Editing a minibinder against a ParB family protein

The target was a ParB/RepB/Spo0J family plasmid partition protein.

Target sequence: MTNKCSGSLKSATIIDQQAHMSGEKYQRRLKDFDGSVKALAEAEGVDRNIITRCINTAGLPKDIIAIFQHPGELSARAGHDLFKIYQGNEKAMLDAAQQLLRMKKQGEKFEPMRIIQALQDFIKTNAKDTQKTEKAYGEGVVAKYNGNYVTLKFDNRKIPSSLMKKLRRCLSQS

Starting binder: SPYPRIISITFSKDDDDSLKAALKKLGELILKPVKDVYRDGDWLVFEFENGDIVKLKILVPEN

Folding the sequences together gives this model.
């Protein structure tokens, strides 16, 4: 019947829509091929690069996947790109992901490309990526700049204890 | 306690000039007598006994 030669090739769109799930499958099957991505690709009838991208997407922490409304919104290429950045910036990317998850819980809805860009922007890297982005403001207040965010550090050895007490109380509420 | 303690709070950089001005003012006031510190919606507010006020917009409270 129908319409077309149906069994020749697997759709790249289907694999891309299921990059995380496919990647978990490929990770398990890679053991049967002694770790050879080339051999696995031949057996699966799929480009080696697609297998690598899916595996890398599956290597992303669950907190990053959870930002998306559906895991299929994260393509194999985008997941691969995020994974490469993640490997050098694990804490920073997880911190950014937690921020996005809080916004999602508050009702914010993100298009997939905005999630990807926001994660990359938090890591926005630098050839001069040296963590030398601290600035002091008076005695005991230091601002640490990290991408699109600033963390303030308040040092209780220098700041009046009455202020620190009120600040801690304020931050521990709600 | 003699041990140092540090509190960290995360803020957005979206309005960088306004944030820098507020931080500069906070630094000038940080050692003066404080009246109150509280949250007002997305704002962390420092009120000082001399009447000065510093407001810092925060994204989400950290645990």
């Amino acid at each position: 019947m129908t319409n077309k030669c149906s069994g020749s090739l697997k759709s790249a769109t289907i694999i891309d829509q299921q990059a995380h799930m496919s990647g978990e499958k490929y990770q398990r099957r890679l053991k049967d091929f002694d770790g050879s991505v080339k051999a696995l690709a031949e057996a699966e009838g799929v480009d080696r690069n697609i297998i690598t991208r899916c595996i890398n997407t599956a290597g992303l922490p669950k907190d990053i996947i959870a930002i998306f409304q559906h895991p299929g919104e994260l393509s194999a290429r985008a997941g691969h790109d995020l994974f490469k950045i993640y490997q050098g910036n694990e804490k920073a990317m997880l911190d950014a992901a937690q921020q996005l998850l809080r916004m999602k819980k508050q009702g914010e809805k993100f298009e997939p490309m905005r999630i990807i860009q926001a994660l990359q922007d938090f890591i926005k890297t630098n050839a001069k990526d040296t963590q030398k982005t601290e600035k002091a403001y008076g005695e005991g207040v230091v601002a640490k700049y990290n991408g699109n965010y600033v963390t303030l550090k308040f040092d209780n050895r220098k700041i009046p204890s009455s202020l620190m007490k009120k600040l801690r109380r304020c931050l521990s509420q709600s | 306690s003699p041990y140092p303690r540090i509190i960290s709070i995360t803020f957005s950089k979206d309005d960088d000039d306004s944030l820098k001005a507020a931080l500069k003012k906070l630094g000038e006031l940080i050692l003066k007598p404080v009246k109150d510190v509280y949250r007002d919606g997305d704002w962390l507010v420092f009120e000082f006994e001399n009447g000065d006020i510093v407001k810092l917009k925060i994204l989400v409270p950290e645990n």

Every structure and effect described here came from prediction rather than measurement.

The first variant combined K13R, L31M and F48N, a predicted downgrade to binding. In the binder's loops, R13 kept the lysine's contacts, but M31 lost the leucine's packing on target E139 and P160. On the third strand, the small, polar N48 no longer met target L163. Lost packing may explain the decline, though no single edit could be blamed.

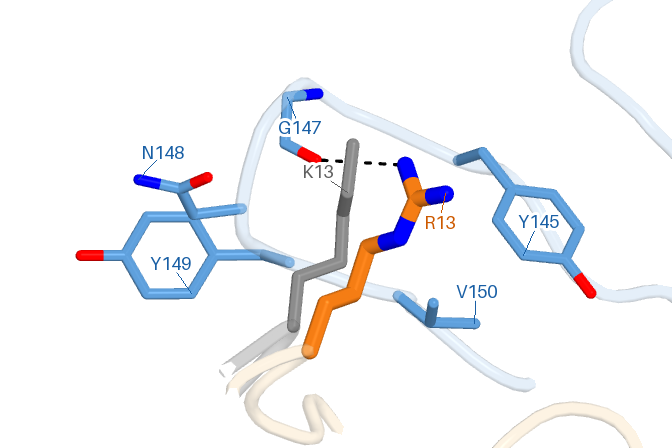
K13R beside target Y145 and G147 to V150, with the old side chain gray, the new one orange and target residues blue. In every panel, a dashed line is a polar contact in that particular model; the text counts only contacts that most of the models share.

With R5P and E62I, binding was expected to stay level with the incumbent, still the starting design. Proline, which has no backbone amide hydrogen, gave up the loop arginine's hydrogen bonds to target N156 and rested on target L167, perhaps an even trade. Binder position 62 had no lasting contact either way.

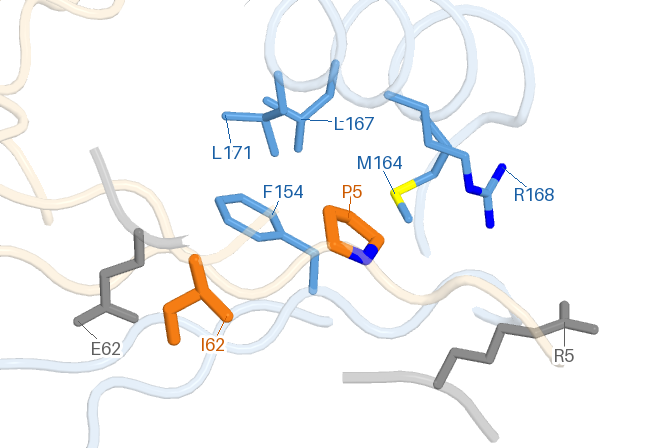
R5P and E62I, with target F154, M164, L167, R168 and L171.

P2H made the binder bind no differently in the prediction. Neither residue at this loop position engaged the target steadily.

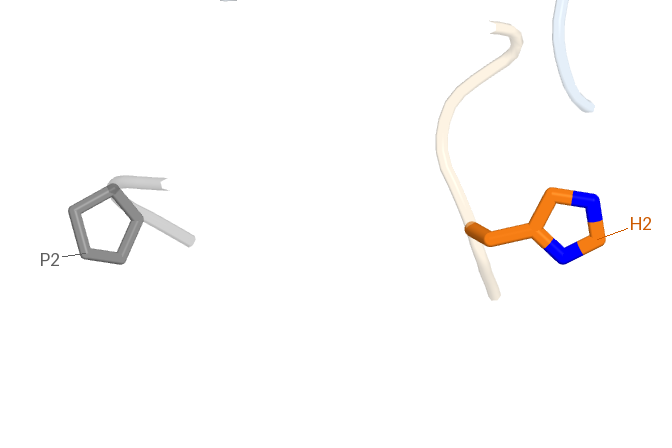
P2H, with no target residue near enough to draw.

For R5W with L59F, the computed consequence for complex formation was no difference. W5 exchanged the bonds to target N156 for packing on target M164, again suggesting that those bonds were replaceable. In the binder's tail, F59 lost the leucine's contact with target Y149 and found no steady partner in this variant.

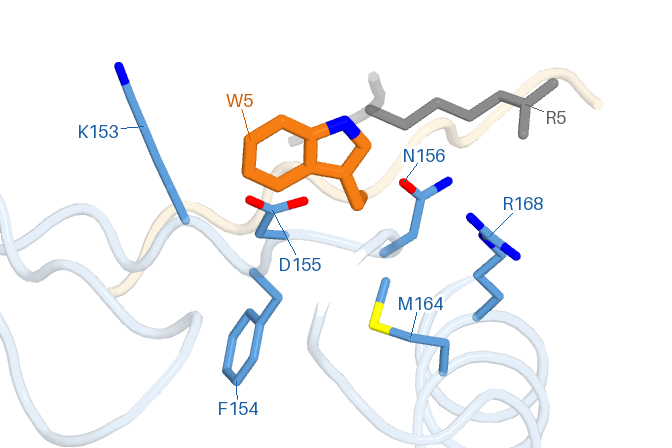
R5W near target K153 to N156, M164 and R168.

The variant with L23G and V37I, set against the incumbent, was a far weaker predicted binder. The helix residue L23 had lain against target Y137 and L152, and the second-strand V37 against target K166 and L167. The new complex could not be placed reliably. Glycine, which removes the side chain and destabilizes helices, was the likelier culprit, but the edits were not separated.

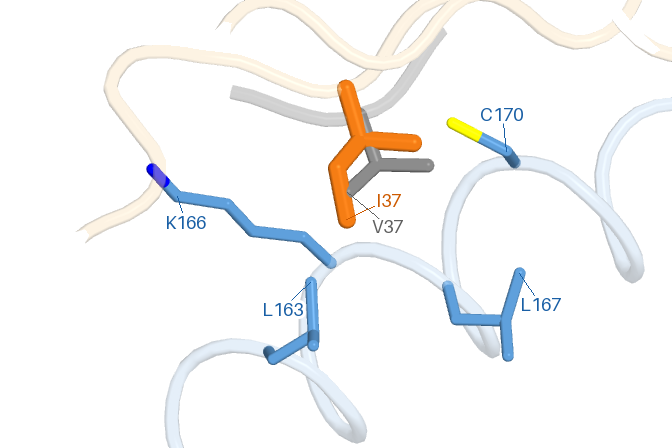
V37I near target L163, K166, L167 and C170.

Once L56K was made, the binder was predicted to grip far more loosely, with no dependable binding arrangement. L56, on the fourth strand, had only grazed target L152, so its contacts did not explain the loss. A charge here may have disturbed the binder's own hydrophobic core.

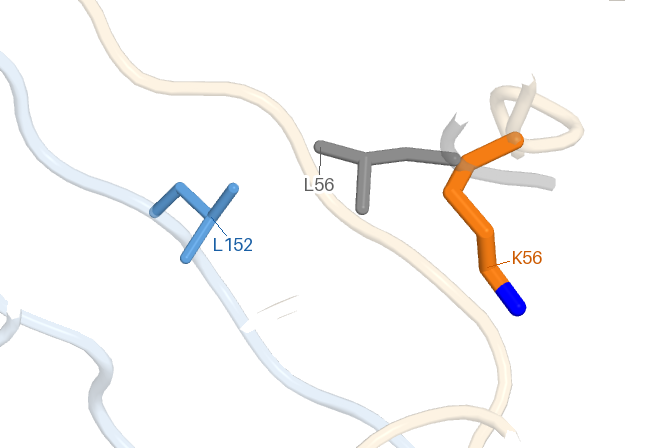
L56K beside target L152.

Together, I6Y, S8N and L23I amounted to a predicted upgrade, and this variant became the incumbent. On the first strand, Y6 kept target K153 and also reached D155, polar neighbours suited to a tyrosine, while N8 stayed as peripheral as the serine. I23 added target V150 to Y137 and L152. The binder also shifted, bringing its Y3 onto target R168 and its R5 into a salt bridge with target D155, while shedding some other loop contacts. The credit belonged to the set.

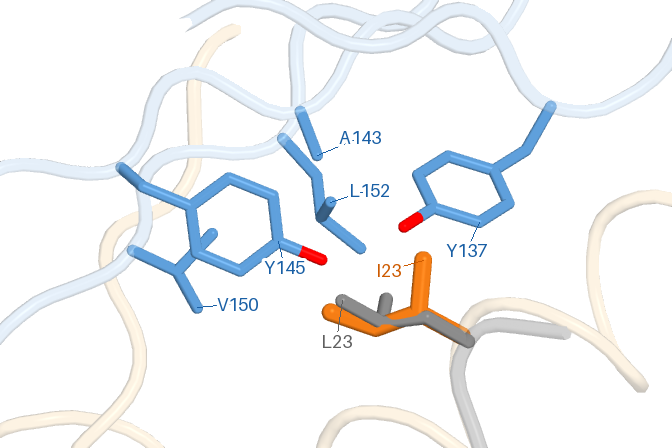
L23I among target Y137, A143, Y145, V150 and L152.

With L44N, binding was expected to fall far below the incumbent's. The third-strand leucine had packed against target L167, whereas asparagine merely brushed target L167, C170 and L171. Binder I23 also lost target V150, and binder R39 lost target C170. A polar amide apparently suited this hydrophobic helix face poorly.

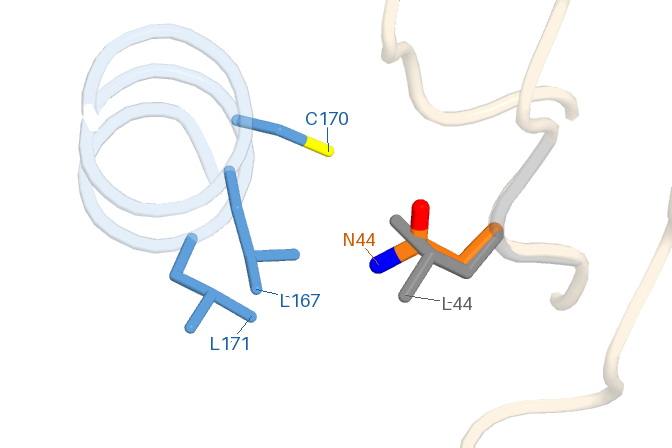
L44N facing target L167, C170 and L171.

E62S left the binder's modelled affinity about the same. Neither glutamate nor serine held a steady contact from this tail position.

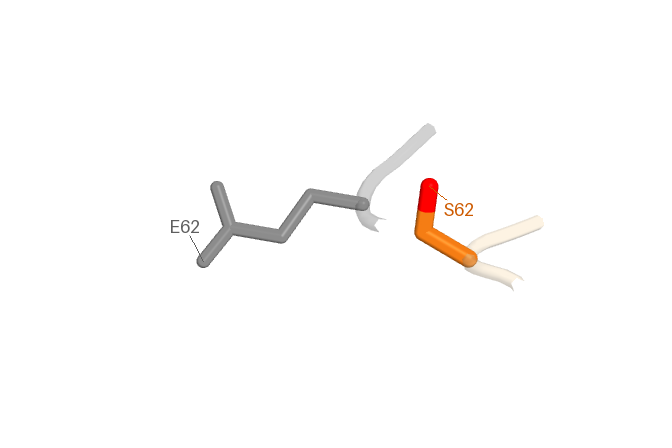
E62S, with no target residue within drawing range.

The consequence of Y3M, K24L and F48M was a large predicted loss in complex formation. Binder Y3 had rested on target R168, K24 on target Y137 and F48 on target L163. No trustworthy arrangement emerged for their replacements. Removing two aromatic rings might have weakened both interface and fold, but the cause remained unresolved.

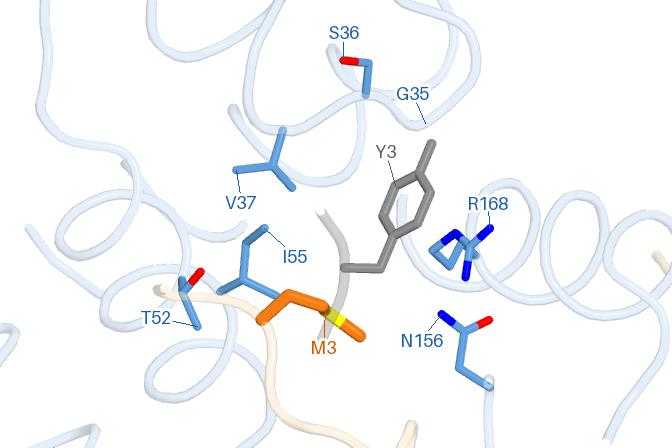
Y3M laid onto the earlier pose, near target residues including I55, N156 and R168.

Set against the incumbent, the variant carrying F11K, I30Q and R39Q was computed to be a far weaker binder, and its placement was uncertain. On the first strand, F11 had paired its backbone with target V150 and covered L152. The helix residue I30 had nestled among target V141, I159 and L163, and binder R39 had touched target C170. Putting charged or polar groups at two hydrophobic sites probably did the damage.

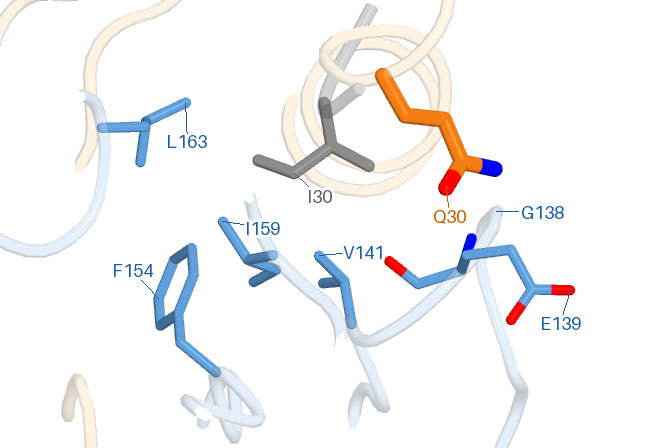
I30Q laid onto the earlier pose, near target V141, F154, I159 and L163.

Once I23L, V34I and P61I were made, the expected grip was looser than the incumbent's. Restoring L23 gave up target V150, and binder K24 and L59 lost target Y137 and Y149 respectively. In the loops, I34 kept the valine's partners and position 61 stayed free. This hinted that isoleucine fitted position 23 better, without isolating it.

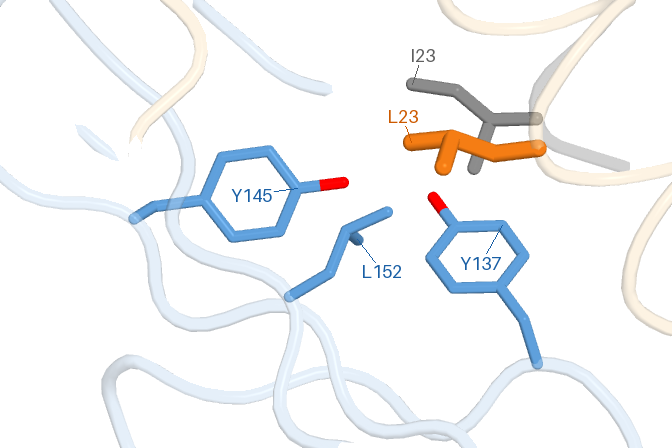
I23L beside target Y137, Y145 and L152.

N8I with V34L counted as a neutral pair for predicted binding. I8 settled against target K153, while L34 kept target L163 and K166 but lost S162. Binder D36 gained a salt bridge to target K166, and binder F48 left target L163. The gains and losses may have cancelled.

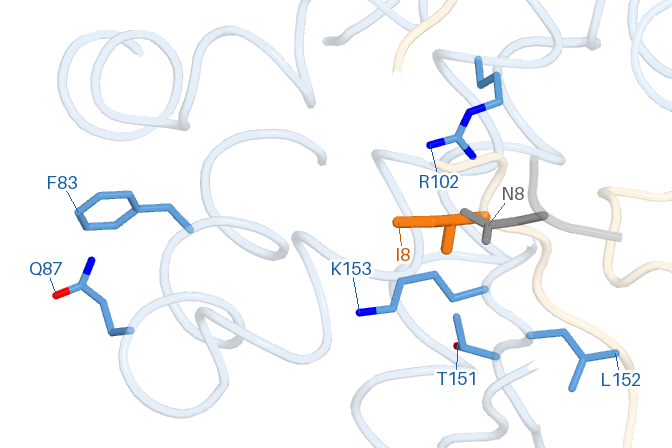
N8I near target R102, T151, L152 and K153.

With N63L, binding was expected to match the incumbent's. The previously unengaged terminal position now touched target R114, but a contact at a presumably mobile chain end seemed to add little.

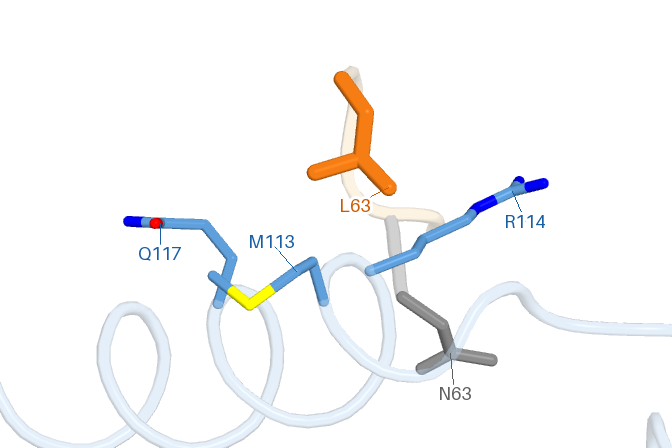
N63L near target M113, R114 and Q117.

N8F, K20R and L26F made the binder bind worse in the prediction. F8 spread over target Q99, R102, T151 and K153, and in the helix F26 added target L152 to F154. However, R20 lost the lysine's contact with target Y145, and binder I7 and I9 both left target L167. The bulky rings may have won new contacts at the expense of better ones.

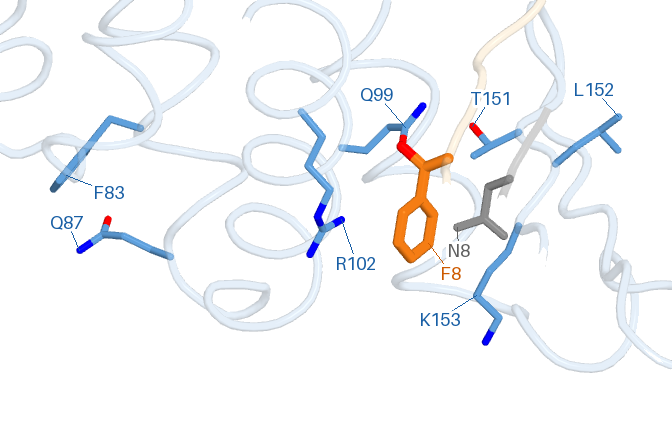
N8F among target Q99, R102, T151 and K153.

For D36W with L59F, the computed consequence was a gain in complex formation, and both edits were carried forward. The second-strand D36 had only skimmed target K166, and W36 had no steady partner. Where L59 had met only target Y149, F59 also lay among target A96, L100, A118 and F122, with a backbone hydrogen bond to Q99. Filling this hydrophobic pocket plausibly drove the gain. Yet L59F had missed the pocket when paired with R5W, so its effect seemed to depend on the surrounding sequence.

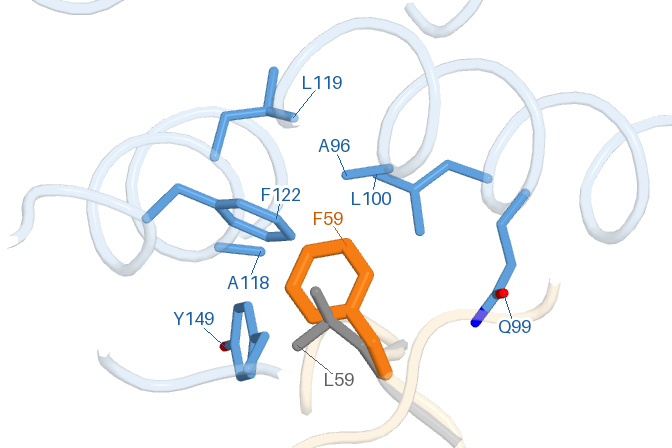
L59F among target A96, Q99, L100, A118, F122 and Y149.

The T10I variant, set against that new incumbent, was a stronger predicted binder and replaced it. This first-strand edit sacrificed a hydrogen bond to target T151, kept target F122 and Y149, and added packing on target D95, A96 and Q99. Beside the pocket holding binder F59, extra nonpolar surface was apparently worth more than a hydroxyl.

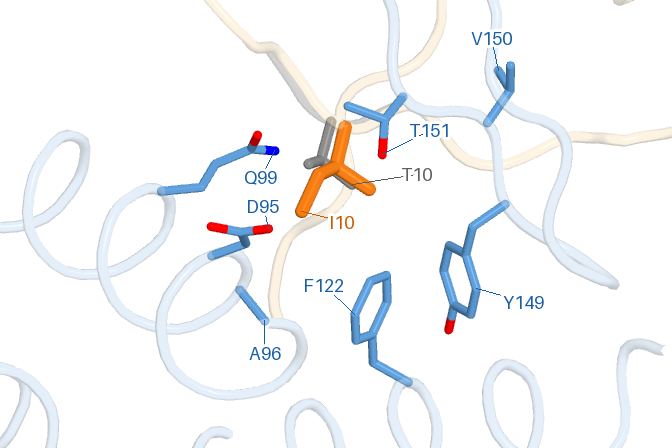
T10I among target D95, A96, Q99, F122, Y149 and T151.

Once F59I was made, the binder was predicted to grip far more loosely than the incumbent. I59 held none of the pocket contacts, binder I10 lost target D95 and A96, and binder N8 lost a backbone hydrogen bond to target R102. Hydrophobicity alone seemed insufficient, as the shorter, branched side chain probably lacked the ring's reach and shape.

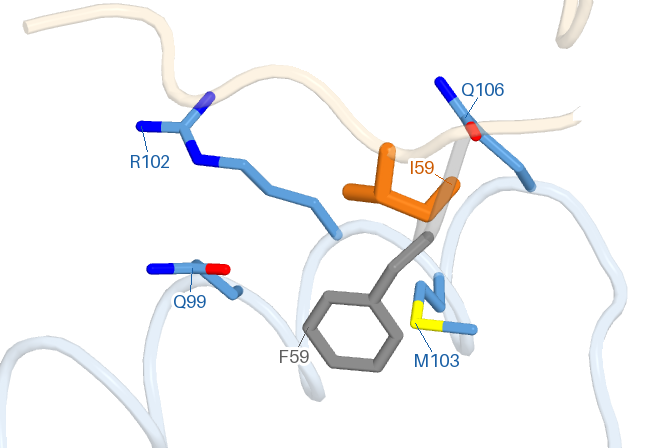
F59I near target Q99, R102, M103 and Q106.

The best design was therefore the T10I variant, which also carried I6Y, S8N, L23I, D36W and L59F and was predicted to bind far better than the start.

Final binder: SPYPRYINIIFSKDDDDSLKAAIKKLGELILKPVKWVYRDGDWLVFEFENGDIVKLKIFVPEN

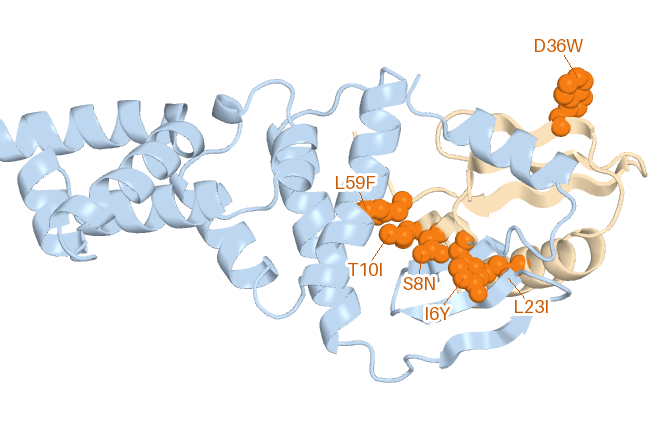
The final complex, with the target pale blue, the binder pale orange and side chains that differ from the start as orange spheres.

The predictions favored a binder whose first strand paired with the target's, joining the backbones of I7, I9 and F11 to target F154, L152 and V150. Around that pairing they favored hydrophobic side chains: probably isoleucine at binder position 23 against target Y137, V150 and L152, binder I30 against target V141, I159 and L163, and binder V37, L44 and F46 around target L167. The target patch around A96, F122 and Y149 was best served by isoleucine at binder position 10 and phenylalanine at 59.

The predictions disfavored asparagine at binder position 44, lysine at 56 and isoleucine at 59. Less certainly, because the edits came in groups, they argued against glycine at 23, polar residues at 11, 30 and 48, and added bulk at 8 and 26. The edits tried at 2, 5, 62 and 63 changed little, so the favored design drew mainly on an intact strand pairing and well-fitted nonpolar side chains.